How does a small protein grip a surface that combines flexible, charged side chains with exposed backbone and scattered hydrophobic groups? Polar groups must give up water to meet a partner, while nonpolar ones need a matching shape. This site on a cupin domain-containing protein from Actinomycetota poses both problems, across strands and loops.

Target sequence: MADGFTHVRADDVERRERKGGGPASQDFAGATGCEEMTCRVWVFHPGDQMAYHRHHSQEELYHLIAGGPQEMLIEGEVVVIEDGDWLRVGKDTTRRIQNNSDRDGHWLIVGAPPGTGITDGIRIDPETGQEIPRT

Starting minibinder, 67 residues with four helices: QYTDDEEFVLESAKEMLENDSPAVQKAARILIAMLENGEEITYRRVRAGLTKDELNDVEDYADDNFM

This is the structural model for those sequences.
Amino acid sequence: MADGFTHVRADDVERRERKGGGPASQDFAGATGCEEMTCRVWVFHPGDQMAYHRHHSQEELYHLIAGGPQEMLIEGEVVVIEDGDWLRVGKDTTRRIQNNSDRDGHWLIVGAPPGTGITDGIRIDPETGQEIPRT
Amino acid sequence: QYTDDEEFVLESAKEMLENDSPAVQKAARILIAMLENGEEITYRRVRAGLTKDELNDVEDYADDNFM
Repeated sequence: MADGFTHVRADDVERRERKGGGPASQDFAGATGCEEMTCRVWVFHPGDQMAYHRHHSQEELYHLIAGGPQEMLIEGEVVVIEDGDWLRVGKDTTRRIQNNSDRDGHWLIVGAPPGTGITDGIRIDPETGQEIPRT
Repeated sequence: QYTDDEEFVLESAKEMLENDSPAVQKAARILIAMLENGEEITYRRVRAGLTKDELNDVEDYADDNFM
């Protein structure tokens, strides 16, 4: 093959736990050497949520693998996501996964373009709608 | 004469320099150096400049503040 391929087994990819708690992730784009997209599997424990945010450049495709129903807060609307659902969110749409259930939520999230991988998010205060400066 | 995307990265890196984490500050310096050198900025290249412990801190920062 001119460009080749990389095959990983999911159990061989480290699940990174965050020091302050919250959702845990596996970086499959990193593990396979993807250059044109981000790709992570996330586990949201009961009570976990991400920052309410939009992106500078990246659209994202969300897929709920297991643990439904789960919720996303999207432009102030709570959207219920069932197992197997797919959701595309454009870069300028403010969103947050929030696990208000008693189950783990398992999500696949793919994004492109990949950007720097660390600077694309713009955090939004859900009460005021204003951008929150980076800390 | 940066593009809009490059200007956003530069402003983000300036904010990262103010973070208390040495790892986050180091990631910012890598981003700024790539911009100044006209290099293509990719996550793989940023990762290559960090130790595993530093990368974990930077990814926690990214998860907490933007994605």

All structures here are computed, and each effect on binding is a judgment drawn from a model's assessment of the interface, not a measurement. Every mutant is compared with the parent, the best design up to that point. Mutated positions always belong to the binder.

## Position 66

Problem: What follows from F to V at position 66, at the end of helix 4?

Solution: The mutation is predicted to be neutral, and the parent stays. F66 rests against target I118 and G121, whereas valine meets target H53 and forms a backbone hydrogen bond with target A51. The new contacts may compensate for the missing ring.

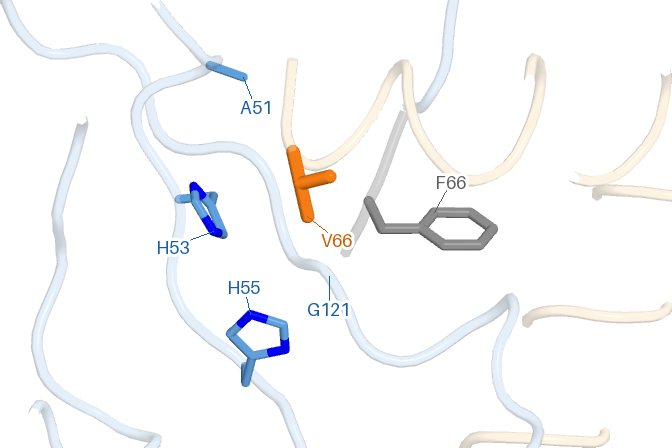
F to V at position 66 near target A51 and H53, with the old side chain gray, the new one orange and target residues blue. These views use one predicted model apiece and draw its polar contacts as dashes; some don't hold up in repeat predictions, and the text doesn't count them.

## Positions 12 and 62

Problem: How does the binder respond to S to W at position 12 in helix 1, with A to F at position 62 in helix 4?

Solution: This mutant is a poorer predicted binder and is dropped. Both rings find contacts around target T119, but the serine's hydrogen bond to target R134 disappears. Small side chains may fit this loop better, though neither mutation is tested alone.

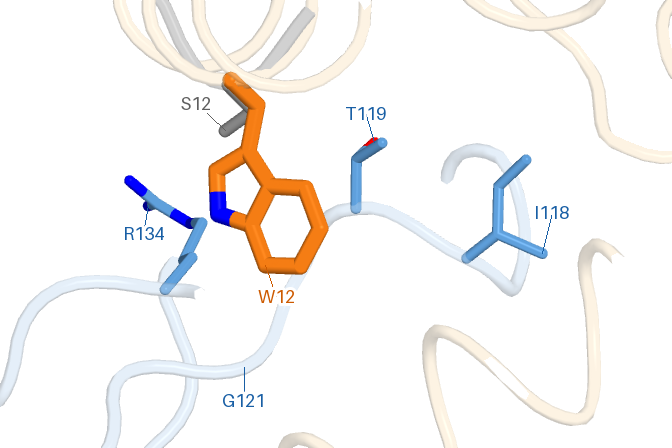
S to W at position 12, beside target T119 and R134.

## Positions 5, 60 and 63

Problem: What if D to T at position 5 in helix 1 joins D to R at position 60 and D to E at position 63 in helix 4?

Solution: The combination is predicted to be neutral and is not kept. Binder E63 extends the aspartate's salt bridge with target R16 to target R18 and R40. Binder R60, however, replaces a salt bridge with positive charge beside target R16 and R18. Gain and repulsion may cancel.

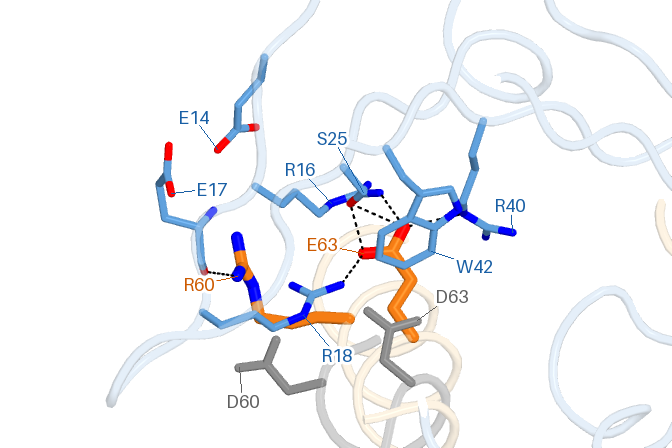
D to R at position 60 and D to E at position 63, among target R16, R18, R40 and W42.

## Positions 8, 60 and 65

Problem: Take F to L at position 8 in helix 1, plus D to L at position 60 and N to T at position 65 in helix 4. What happens?

Solution: Together they are predicted to impair binding, so the parent stands. Binder L8 keeps the ring's contact with target H56 but loses target I122. Binder L60 gives up a salt bridge to target R16 and a hydrogen bond to the target K19 backbone. The threonine's packing against target G121 and R134 apparently cannot compensate.

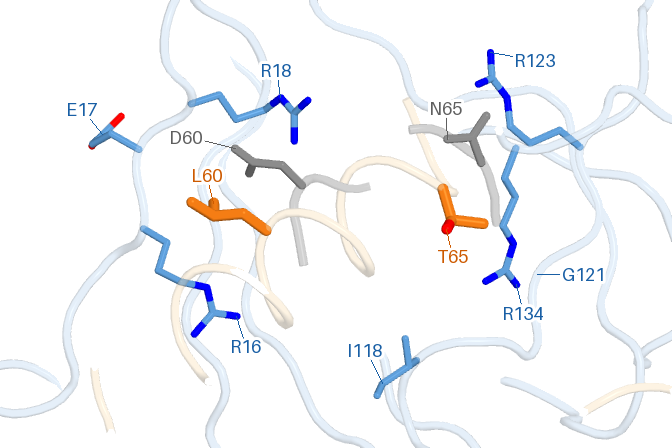
D to L at position 60 and N to T at position 65, with target R16, G121 and R134.

## Positions 5, 59 and 60

Problem: What comes of D to T at position 5, alongside E to L at position 59 and D to E at position 60 in helix 4?

Solution: The set is predicted to be beneficial, and this mutant becomes the parent. Leucine makes little contact and sacrifices a salt bridge to target R16, but removes a negative charge near target D27. Binder E60 retains the hydrogen bond to the target K19 backbone, and binder D4 takes over from position 5 in bonding to target H56. Relief of repulsion is plausible, but the three mutations share the result.

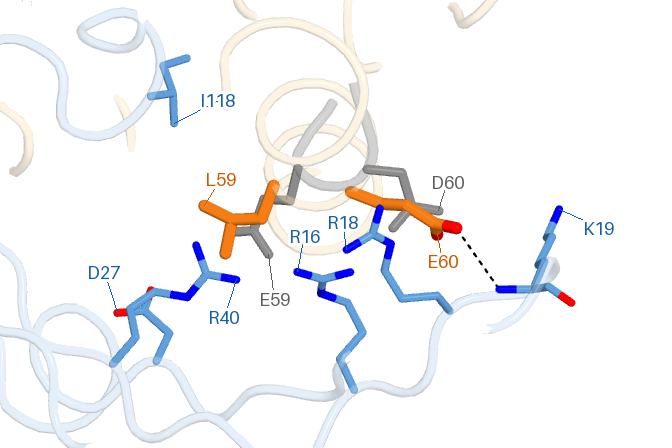
E to L at position 59 and D to E at position 60, near target R16, K19 and D27.

## Position 63

Problem: What does D to E at position 63 do by itself?

Solution: It is predicted to improve binding and is carried forward. In the parent, aspartate pairs with target R16 and R40 and touches target W42. Glutamate pairs with target R16 and R18 and lies against both W42 and M50. Its extra methylene seems to add nonpolar contact while keeping the charge among arginines.

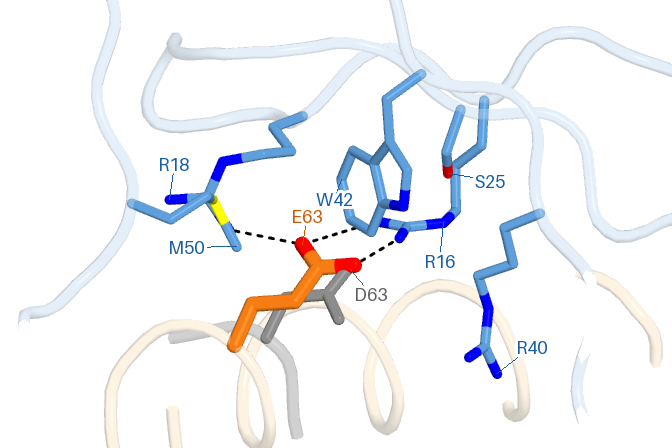
D to E at position 63, with target R16, R18, R40, W42 and M50.

## Positions 4, 8 and 60

Problem: Where do D to Q at position 4 and F to L at position 8, both in helix 1, lead when combined with E to Q at position 60?

Solution: They give a much poorer predicted binder, which is discarded. Leucine retains only target H56, losing the ring's contacts with target D120, I122 and R134. Binder Q60 still bonds to the backbone of target K19, but not G20, and brings no charge to this basic loop. Position 4 has little contact either way.

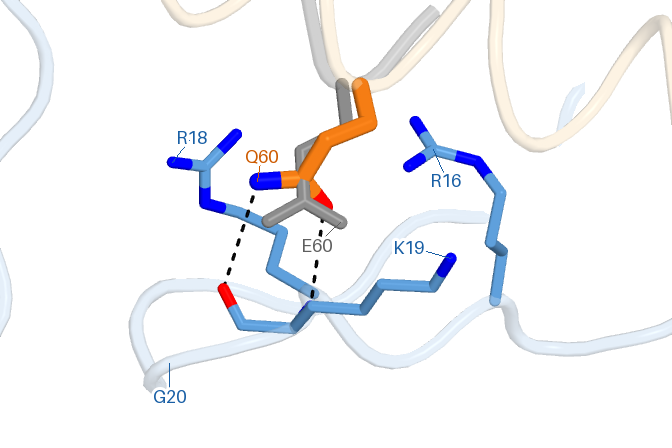
E to Q at position 60, beside target R18, K19 and G20.

## Position 56

Problem: How does N to D at position 56, in helix 4, fare?

Solution: It is predicted to be neutral, so asparagine stays. Both side chains lie against target R16, but aspartate also sits near the acidic target E14. Attraction to one neighbor may be offset by repulsion from the other.

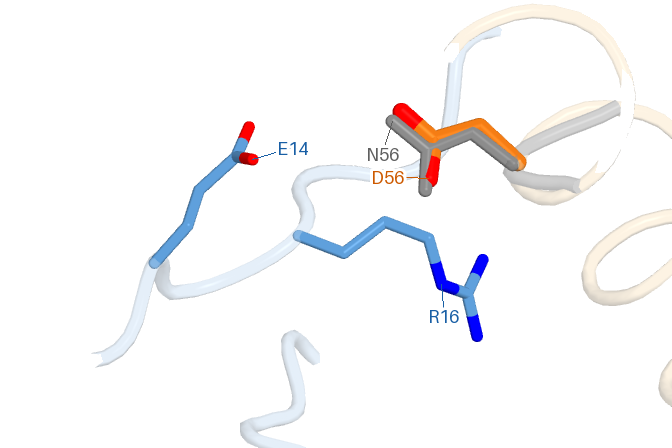
N to D at position 56, near target E14 and R16.

## Positions 8, 62 and 63

Problem: What is the joint effect of F to I at position 8, A to G at position 62 and E to D at position 63?

Solution: It is predicted to be strongly deleterious, and none is kept. Of the ring's four partners, isoleucine reaches only target H56. Glycine nearly loses contact with target I118 and may loosen helix 4. Aspartate gives up target R16 and M50, reversing a mutation already favored on its own.

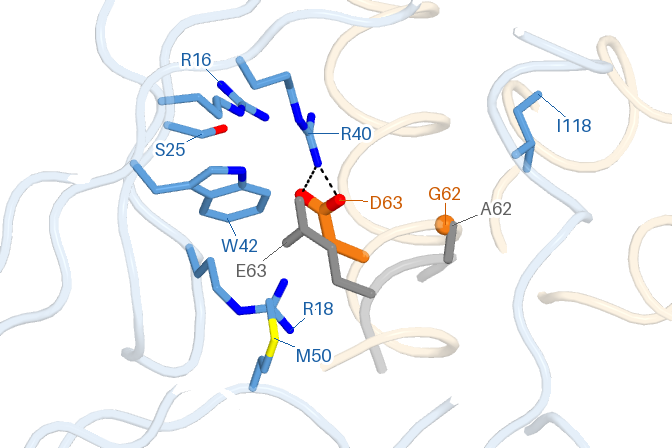
A to G at position 62 and E to D at position 63, with target R18, R40, W42 and I118.

## Proline at position 60

Problem: What should we expect from E to P at position 60?

Solution: Proline is predicted to impair binding severely and is rejected. Glutamate lies along target R18 and K19 and accepts backbone hydrogen bonds from target K19 and G20. Proline makes neither bond and only grazes the loop. Lacking an amide hydrogen, it may also distort helix 4.

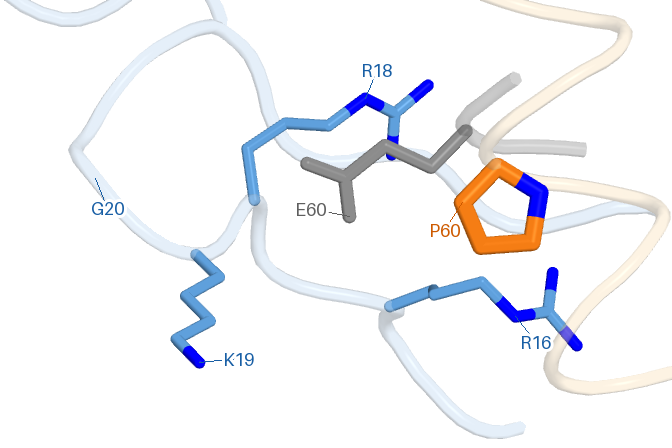
E to P at position 60, near target R16, R18, K19 and G20.

## Aspartate at position 60

Problem: And what about E to D at position 60?

Solution: The mutant is a poorer predicted binder, so glutamate remains. Aspartate gains a salt bridge to target R16 and holds the backbone of target K19, but loses target G20. Since the charge is unchanged, reach appears to matter here.

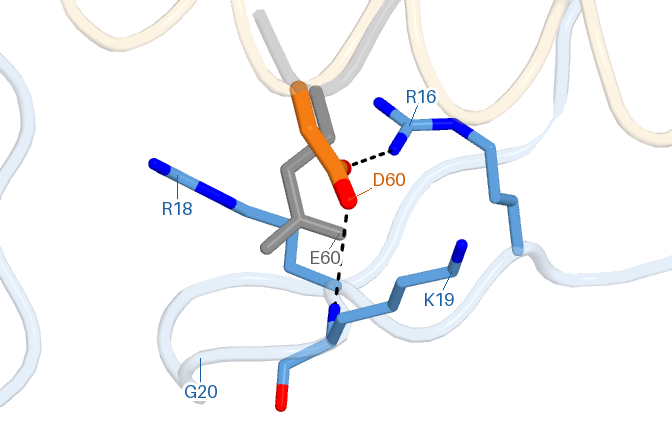
E to D at position 60, with target R16, K19 and G20.

## Positions 41 and 67

Problem: What happens with I to P at position 41, in the loop before helix 3, and M to G at position 67, the last residue?

Solution: This is a better predicted binder and the new parent. Proline keeps contact with target T116 while losing G115. Glycine gives up methionine's packing against target M50 and H53, yet neighboring binder F66 gains a backbone hydrogen bond with target R123. A stiffer loop or a more adaptable tail could explain the gain; the pair does not separate them.

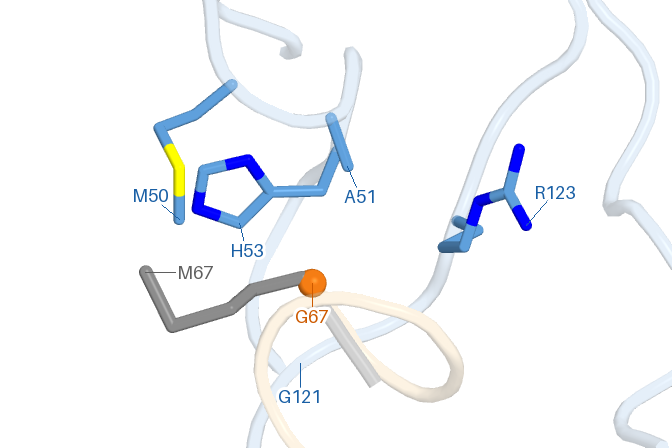
M to G at position 67, near target M50, H53 and R123.

## Positions 57 and 58

Problem: How do D to Y at position 57 and V to W at position 58, both in helix 4, affect the design?

Solution: The pair is predicted to be highly deleterious and is dropped. Tyrosine loses the salt bridge to target K19 and finds no lasting partner. Tryptophan meets target I118, as valine does. Binder E60 also loses its bond to target G20, suggesting that the disturbance spreads along the helix.

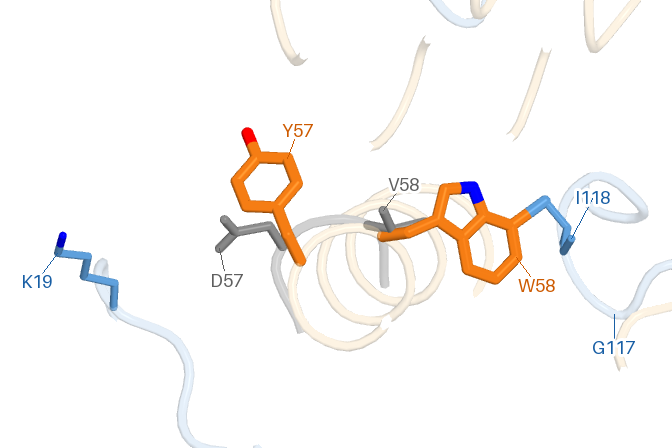
D to Y at position 57 and V to W at position 58, with target K19 and I118.

## Position 8

Problem: What does F to D at position 8 do alone?

Solution: It is predicted to impair binding, and phenylalanine stays. Aspartate hydrogen-bonds to target H56 but abandons target D120, I122 and R134. One polar bond apparently cannot replace the ring's broad coverage, a reading consistent with the earlier mutants carrying leucine or isoleucine here.

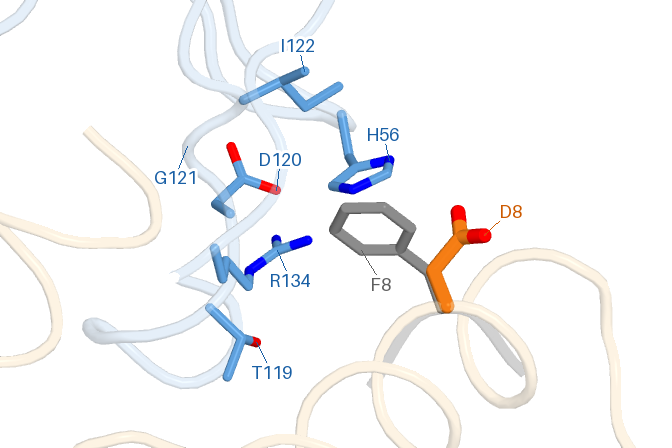
F to D at position 8, among target H56, D120, I122 and R134.

## Positions 16 and 56

Problem: Consider M to Q at position 16 in helix 1, with N to Q at position 56. What is the result?

Solution: The mutant is a far poorer predicted binder and is set aside. Binder Q16 gains a hydrogen bond to the target I118 backbone, where methionine makes little contact, while Q56 largely loses target R16. Elsewhere, packing is gained at target I118 and lost at D120, R134 and T116. These mixed changes do not explain so large a decline.

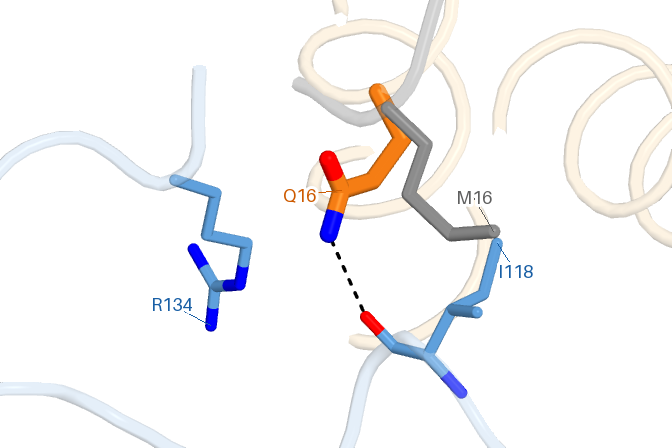
M to Q at position 16, beside target I118 and R134.

## Position 49

Problem: What follows from G to L at position 49, in helix 3?

Solution: The mutation is predicted to be neutral and is not adopted. Leucine generally suits a helix better than glycine, but neither residue makes a persistent contact with the target.

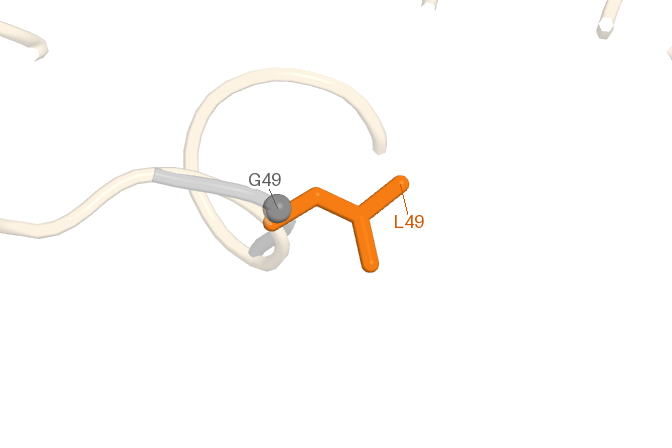
G to L at position 49, with no target residue close enough to draw.

## Positions 47, 52 and 59

Problem: What if R to G at position 47 in helix 3 accompanies K to Y at position 52 and L to W at position 59 in helix 4?

Solution: The trio is predicted to be deleterious, leaving the parent in place. Glycine loses contact with target G30, and tyrosine touches target E14 without lysine's salt bridge. Tryptophan adds contact with target R40, but binder Y43 loses its hydrogen bond to that arginine. Any of these losses could contribute.

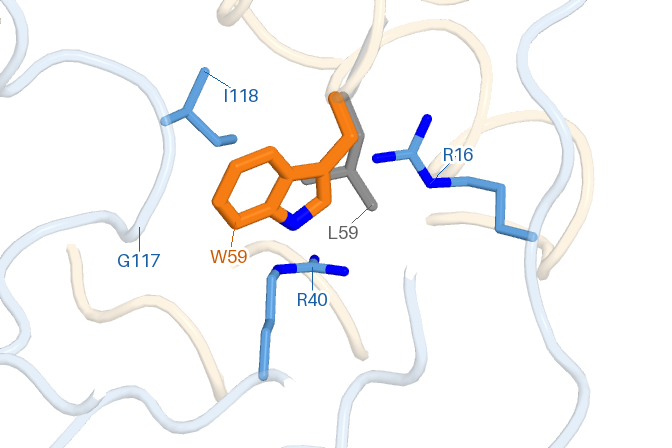
L to W at position 59, near target R16 and R40.

## Positions 15 and 31

Problem: How do E to R at position 15 in helix 1 and L to I at position 31 in helix 2 fare?

Solution: They are predicted to be neutral and are not retained. Arginine trades backbone hydrogen bonds with target R134 and T135 for contact with target P133, while isoleucine loosens the contact with target T116. These positions seem fairly tolerant.

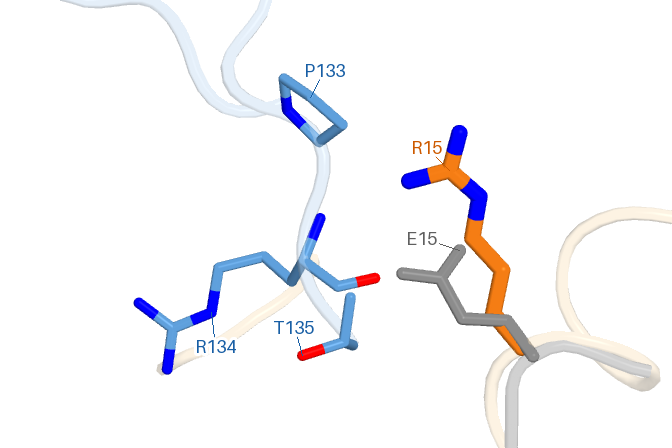
E to R at position 15, with target P133, R134 and T135.

## What this target wants

The best design overall is the parent formed by the mutations at positions 41 and 67. It carries T5, P41, L59, E60, E63 and G67, and is a far better predicted binder than the start, with a confidently modelled interface.

Final sequence: QYTDTEEFVLESAKEMLENDSPAVQKAARILIAMLENGEEPTYRRVRAGLTKDELNDVLEYAEDNFG

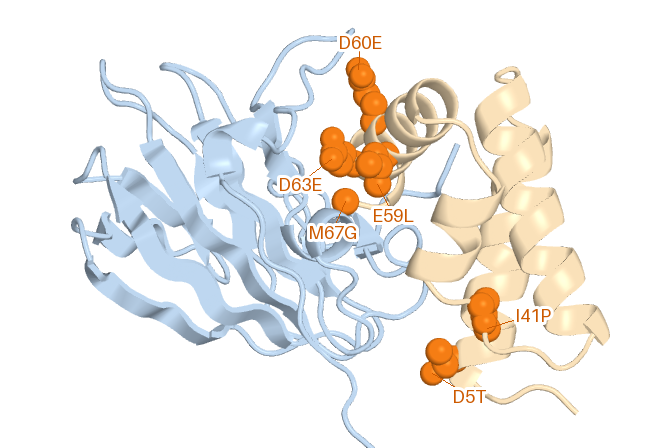
The final complex, with the target pale blue, the binder pale orange and side chains that differ from the start as orange spheres.

The predictions favor well-placed acids along binder helix 4. Glutamate is preferred to aspartate at position 60, where it reaches the backbone of target K19 and G20, and at position 63, where it meets target R16, R18, W42 and M50. Binder K52, D57 and D64 add salt bridges, while uncharged L59 avoids placing an acid near target D27.

They also favor an aromatic ring at position 8, spanning target H56, D120, I122 and R134. Evidence from combined mutations supports compact residues at positions 12, 58 and 62 against target I118 and T119, and P41 together with G67. Binder Y43 and the backbone of F66 supply further modelled hydrogen bonds.

The predictions argue against shortening either glutamate, putting proline at position 60, removing the ring at position 8, or crowding the target loop around I118 with large aromatics.